# Nanobody variants against a putative pterin-4-alpha-carbinolamine dehydratase

The target is a putative bacterial pterin-4-alpha-carbinolamine dehydratase.

Target sequence: MSKQAVLLDEAARQSLYSSCPAWTIASDGLVREWRFHSFVEAFGFMTQVALLAERANHHPEWSNVYNRVTIRLTTHDLGGLSSRDAELAQAIDSLSPTT

Starting nanobody, numbered sequentially along the chain: QVQLVESGGGLVQAGGSLRLSCAASGFTVRYYPVGWYRQAPGKQRELVAAIYADGTTKYGDSVKGRFTISRGNAKNTVYLQMNSLSVEDTAVYYCARRTRVTDSRGRVTPEYYWGQGTQVTVSS

Here is the predicted structure of the unmutated complex.
């Protein structure tokens, strides 16, 4: 069963700059944007994110236009950033493509 | 589609004030760094002021203490209050969103979305 999420306190929010350095950190969300070589690459990435989100039982707000993907993470029922947002962001970051 | 539309430019006497507005559409301004840049004839475009997602601000050295950048989240608009204007401030002022974008190799590079610009002319 999923653990109860809690809002990040100020110390945990400050640590986001080191643990989620590629994300833009706002008061109520984490946002990151990707531009891929093609739509197929972008959609493949989104499919991988969908699997991570389902495993975590935590789902992004996101959009896709052709080869661009924008992801916003927030915890709606808490009205802000929680440990689930930070953990999913790190999991998504581990999907970095290889050469 | 991301758009940035500047307004509020014009002719003003030295020592005067102007307030520029940058109306954004296609994105939420509070999630991205948005800034004001300017370009005088024959000069390179330079940063005037920027406001970041966390609310922090940055100013060019020549405008510190005279200009203030702010954000109206309800109107999805970024503002530049320009006080104590001098002829050296005459330029076309541009609003831009700076976006950190990850490419397919995992590299993070800046991309800019520019407005059309608004002319500010300071007469002596």
């Amino acid at each position: 069963m999923s653990k109860q999420a809690v809002l990040l306190d100020e110390a945990a929010r400050q640590s986001l700059y080191s643990s989620c350095p590629a994300w833009t950190i706002a008061s109520d969300g984490l946002v990151r944007e990707w531009r891929f070589h093609s739509f197929v690459e972008a959609f493949g990435f989104m499919t991988q994110v969908a699997l991570l989100a389902e495993r975590a039982n935590h789902h992004p707000e996101w959009s896709n236009v052709y080869n661009r993907v924008t992801i916003r993470l927030t915890t709606h029922d808490l009205g802000g950033l929680s440990s689930r947002d930070a953990e999913l962001a790190q999991a998504i970051d581990s999907l970095s493509p290889t050469t | 589609q991301v758009q940035l539309v500047e307004s509020g430019g014009g002719l003003v006497q030295a020592g005067g004030s102007l307030r520029l507005s940058c109306a954004a559409s296609g994105f939420t301004v509070r999630y991205y760094p948005v800034g004001w840049y300017r370009q005088a004839p024959g000069k390179q475009r330079e940063l005037v002021a920027a406001i970041y997602a966390d609310g922090t601000t940055k100013y060019g050295d020549s405008v510190k203490g005279r200009f203030t950048i702010s954000r109206g989240n309800a109107k999805n608009t970024v503002y530049l209050q320009m006080n104590s204007l001098s002829v050296e401030d005459t330029a076309v002022y541009y609003c831009a969103r700076r976006t950190r974008v990850t490419d397919s190799r995992g590299r993070v590079t800046p991309e800019y979305y520019w407005g059309q610009g608004t002319q500010v002319t300071v007469s002596s």

All structures and binding effects here are model predictions, and experiments might show otherwise.

## 1. R97S

The starting nanobody serves as the template, the best design so far. Its CDR3 residue R97, which forms a salt bridge with target E33, becomes serine. The replacement is expected to reduce affinity. The variant has no reliable pose, but serine probably lacks both the reach and the charge to pair with E33.

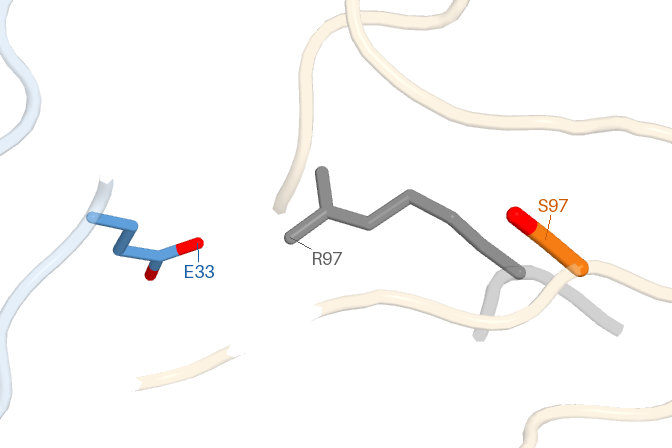
R97S beside target E33, with the old side chain in gray, the new one in orange and the target in blue. The close-ups each come from a single predicted structure, whose polar contacts are dashed; some don't hold up in repeat predictions, and the text doesn't count them.

## 2. T102I

Isoleucine replaces T102 in CDR3, which hydrogen-bonds to target R32, rests against R32 and W34, and pairs its backbone with those of E33 and R35. The modelled interface deteriorates sharply, and the binder's placement becomes uncertain. Isoleucine keeps threonine's branching but trades the hydroxyl for nonpolar bulk, which may disturb this close pairing.

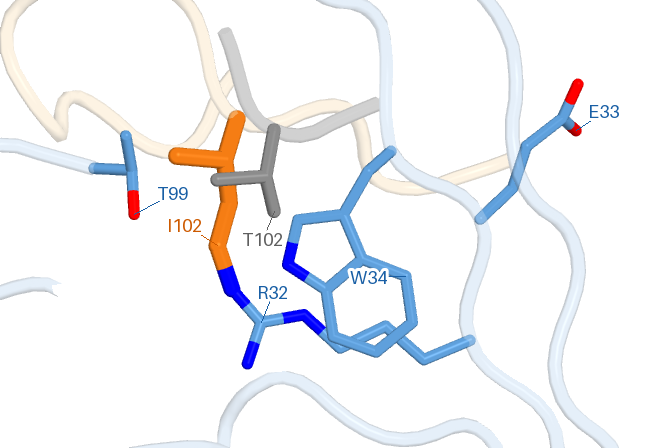
T102I with target R32, E33, W34 and T99.

## 3. A53L, D54N and R105K

In CDR2, A53 grazes target T24 and I25, and D54 hydrogen-bonds to target Y17. In CDR3, R105 only brushes target P97 and T99. Replacing all three is predicted to diminish binding greatly. No dependable pose emerges. Crowding by leucine or a weaker bond from neutral asparagine could contribute, but the effects cannot be separated.

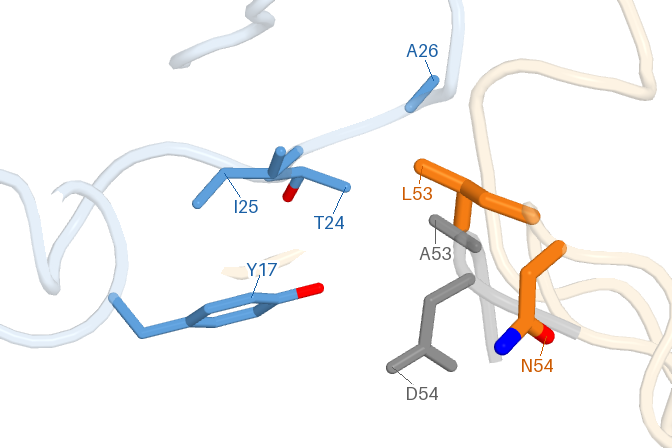
A53L and D54N with target Y17, T24, I25 and A26.

## 4. D54W

Binder D54, the partner of target Y17, now changes alone, to tryptophan. This variant is far inferior by the score, and its contacts are unresolved. A carboxylate is a good acceptor for a tyrosine hydroxyl, and the bulky indole probably cannot fill that role.

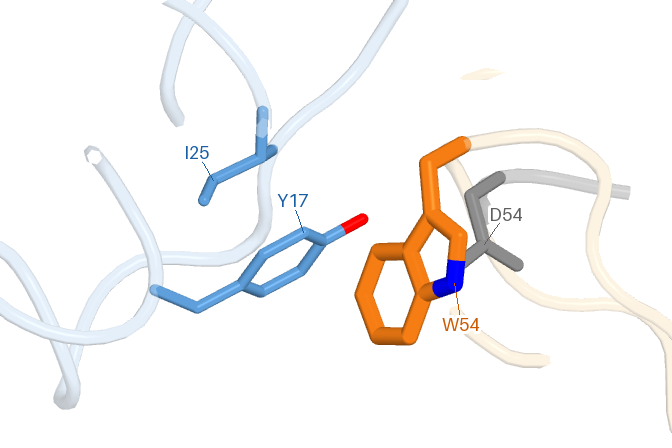
D54W with target Y17 and I25.

## 5. E111W

Tryptophan takes the place of E111, a CDR3 residue salt-bridged to target R35. A large drop in affinity is expected. The complex cannot be modelled with confidence. Although tryptophan can stack against arginine, it appears to be a poor substitute for the charge pair here.

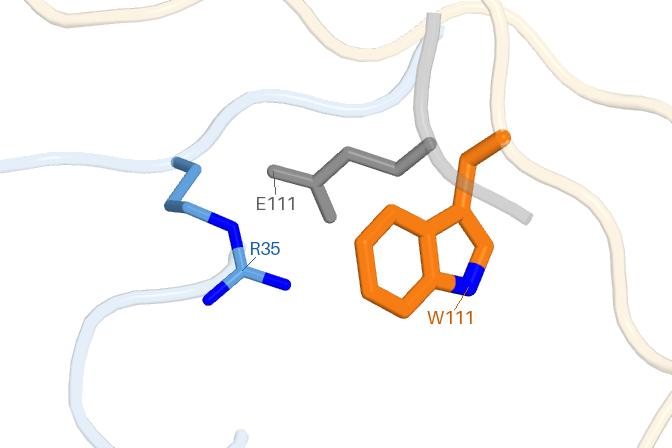
E111W beside target R35.

## 6. D54S, V101Q and Y113E

This variant alters D54, which bonds to target Y17, and two CDR3 residues: V101, which lies against target W34 and R35, and Y113, which has marginal contact with target E33 and R68. The modelled interface deteriorates severely, leaving no trustworthy pose. Serine may fall short of Y17 and polar glutamine may pack less well than valine, though no single replacement can be blamed.

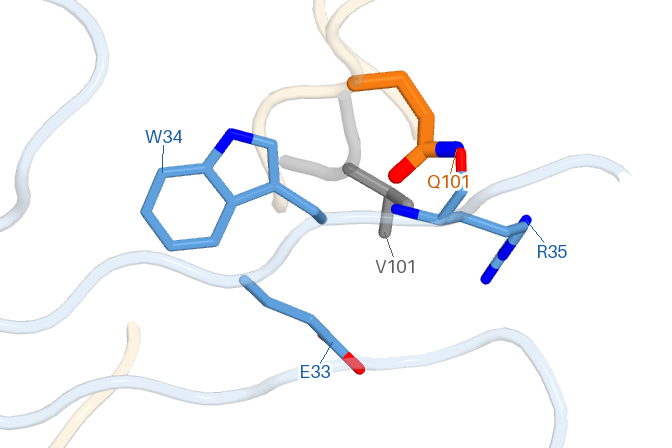
V101Q with target E33, W34 and R35.

## 7. R100K

Lysine replaces R100 in CDR3, which hydrogen-bonds to the backbone of target P21 and contacts A22. The replacement is predicted to boost binding, and the variant becomes the template. K100 bonds to the backbones of both P21 and W23, while binder S104 gains a backbone hydrogen bond with target R35. Lysine's compact ammonium group may fit among the carbonyls of this target loop better than arginine's broad guanidinium.

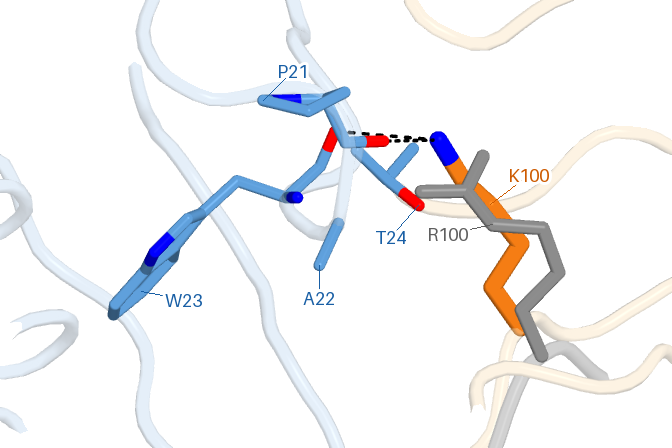
R100K with target P21, A22, W23 and T24.

## 8. A53T, T102D and R105S

In the new template, A53 sits against target A26, T102 holds the target stretch from R32 to R35, and R105 skims target P97, T98 and T99. Together the replacements are expected to reduce affinity substantially. The geometry is uncertain, but a charge at the closely packed position 102 is one plausible cost, and added bulk at 53 is another.

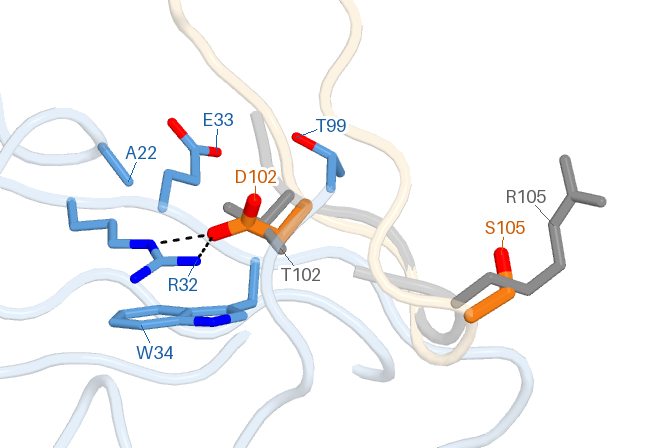
T102D and R105S with target A22, R32, E33, W34 and T99.

## 9. K100T, T102N and S104D

All three sites lie in CDR3. K100 bonds to the backbones of target P21 and W23, T102 engages R32 through R35, and S104 pairs with the R35 backbone and touches F36. By the score, the variant is far inferior to the template. It cannot be placed reliably. Losing lysine's reach and threonine's shape together may loosen the loop, although the share of each replacement is unknown.

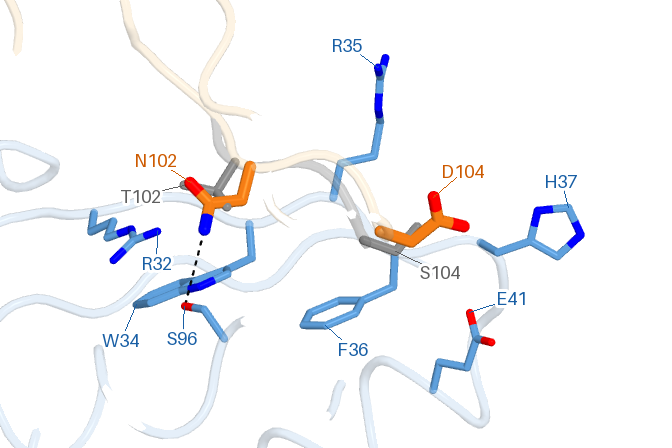
T102N and S104D with target residues including R32, W34, R35, F36, H37 and E41.

## 10. A53W

Binder A53, in contact with target A26, is enlarged to tryptophan. Predicted binding falls steeply, and no credible pose is found. The likely reason is steric, since a space that suits a methyl group may not admit an indole.

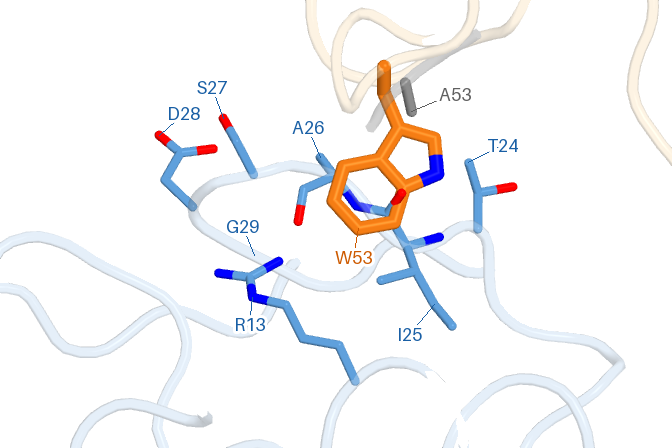
A53W laid onto the template's pose, with target R13 and T24 through G29.

## 11. V101H

Histidine replaces binder V101, which nestles against target E33, W34 and R35. The modelled interface deteriorates markedly. The new contacts are undetermined, but this stretch of target strand seems to prefer a compact nonpolar side chain to a larger polar one, consistent with the variant containing V101Q.

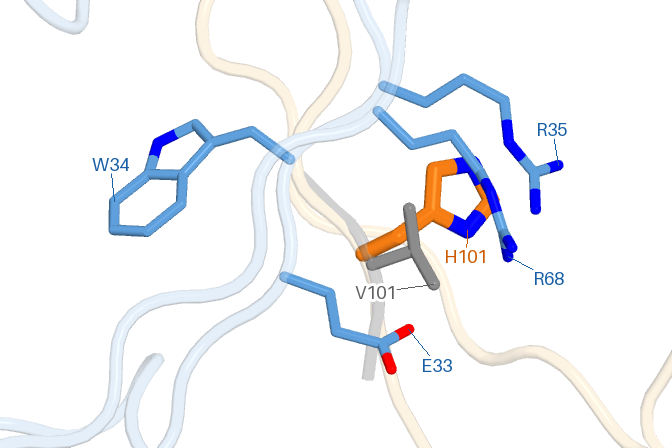
V101H with target E33, W34, R35 and R68.

## 12. K100V, T102Y and S104T

These replacements again affect the binder residues that meet target P21 and W23 (K100), R32 through R35 (T102), and R35 and F36 (S104). The combination is predicted to diminish binding greatly. No firm pose results. Valine cannot reproduce lysine's side-chain hydrogen bonds, and tyrosine may be too large at 102, but neither effect is isolated.

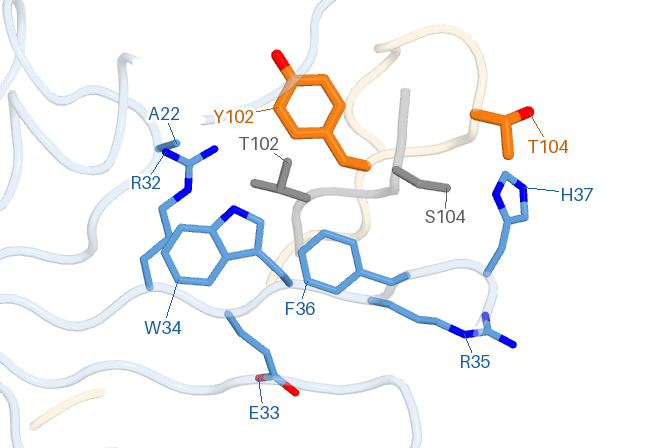
T102Y and S104T laid onto the template's pose, with target A22 and R32 through H37.

## 13. P33D

Aspartate replaces P33, a CDR1 residue in faint contact with target T24. The replacement is expected to enhance affinity greatly and joins R100K in the template. D33 still only grazes T24. Elsewhere, binder Y31 gains contact with target G29, and binder S104 loses its backbone bond to target R35. These contacts do not explain so large a gain; a freer CDR1 backbone or a more favorable charge might.

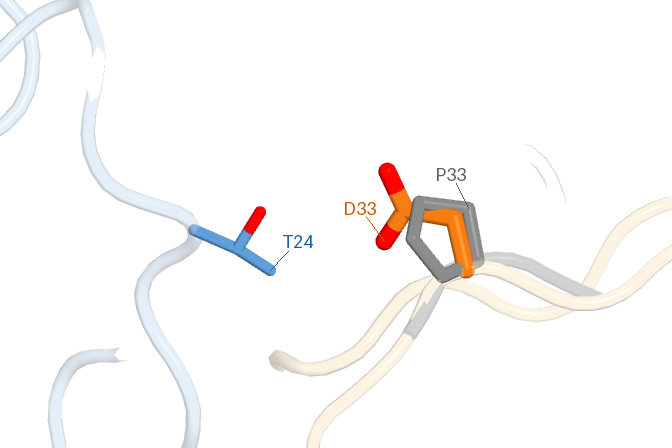
P33D beside target T24.

## 14. D33R

Binder D33, lightly touching target T24, becomes arginine, which reverses its charge. The variant is inferior by the score, so D33 stays. R33 makes no lasting target contact, binder Y32 loses its packing with target V31, and binder D54 loses a backbone hydrogen bond with target I25. A long, positive side chain here may unsettle the neighboring loops.

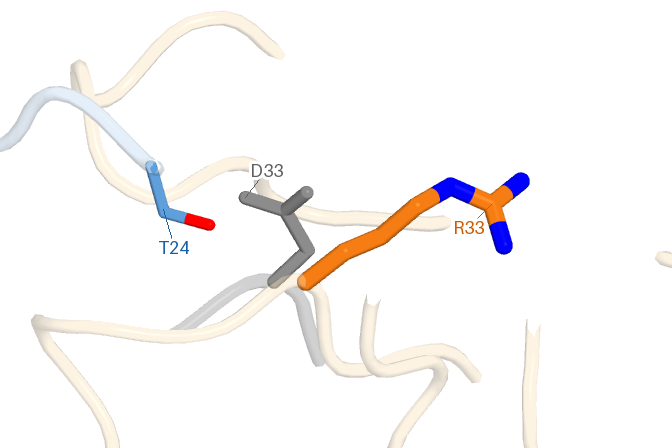
D33R beside target T24.

## 15. K100Y

Tyrosine replaces binder K100, the hydrogen-bond donor to the backbones of target P21 and W23. The modelled interface deteriorates. Y100 makes neither bond and merely brushes target E33, and a new hydrogen bond from binder S104 to target H37 apparently does not compensate. This supports the inference that the target loop suits a flexible side chain with a small charged tip.

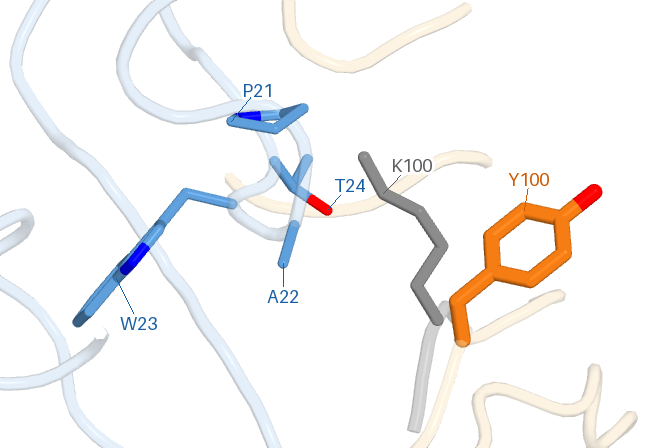
K100Y with target P21, A22, W23 and T24.

## 16. R30S, S104A and R105S

In CDR1, R30 forms a salt bridge with target D28 but also lies near the like-charged target R72. In this template, S104 hydrogen-bonds to target E41 and the H37 backbone, and R105 scarcely reaches target P97. The three replacements are predicted to boost binding and are carried forward.

A104 pairs its backbone with target R35 and packs against F36 and H37. S30 only skims target A26, S105 has no stable contact, and binder Y31 loses its contacts with target A26 and D28. Less repulsion from R72 and closer packing at 104 may outweigh the lost bonds, but the gain belongs to the set as a whole.

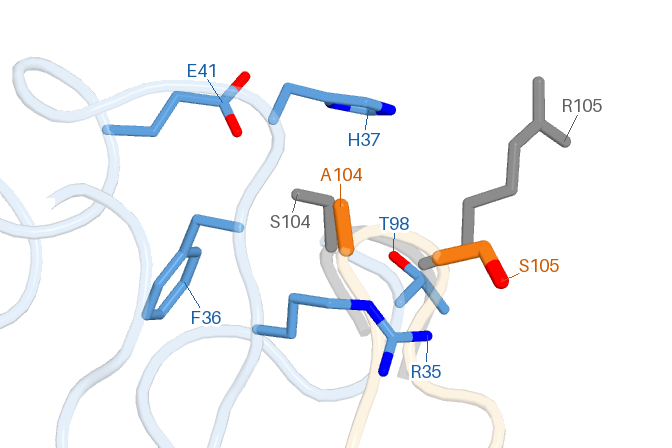
S104A and R105S with target R35, F36, H37, E41 and T98.

## Final design and target preferences

The best design is variant 16, which carries R30S, P33D, R100K, S104A and R105S. It is far superior to the starting nanobody by the score, and its interface is predicted with confidence.

Final sequence: QVQLVESGGGLVQAGGSLRLSCAASGFTVSYYDVGWYRQAPGKQRELVAAIYADGTTKYGDSVKGRFTISRGNAKNTVYLQMNSLSVEDTAVYYCARRTKVTDASGRVTPEYYWGQGTQVTVSS

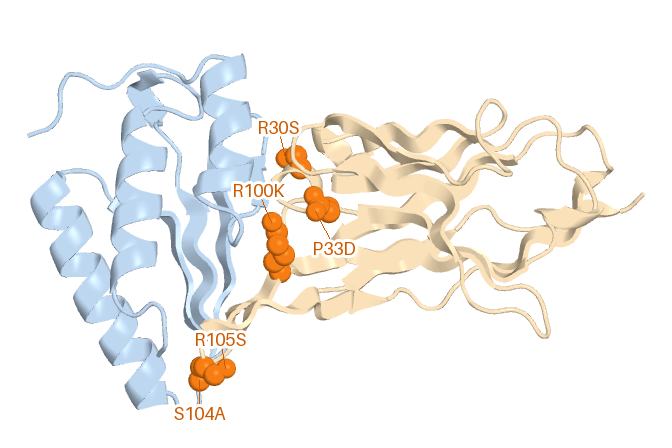
The whole final complex, with the target in pale blue, the binder in pale orange and side chains that differ from the start as orange spheres.

The predictions favor a CDR3 that pairs backbone to backbone with the target strand from R32 to R35. Binder position 101 suits a compact nonpolar valine, and 102 a small, hydroxyl-bearing threonine. Complementary charges support this core, with binder R97 meeting target E33 and binder E111 meeting target R35 and R68. At binder position 100, lysine is preferred to arginine or tyrosine for bonding to the backbones of target P21 and W23.

In the other loops, the models favor a small residue at 53 against target A26 and aspartate at 54 for target Y17. Aspartate is also preferred at binder position 33, despite little direct contact. Binder Y31 and Y32 cover target V31, with Y31 also bonding to R72, though neither is varied. S30, A104 and S105 are supported only as a group. The predictions argue against bulky side chains at binder positions 53, 54, 101 and 102, arginine at 33, and loss of the salt bridges at 97 and 111.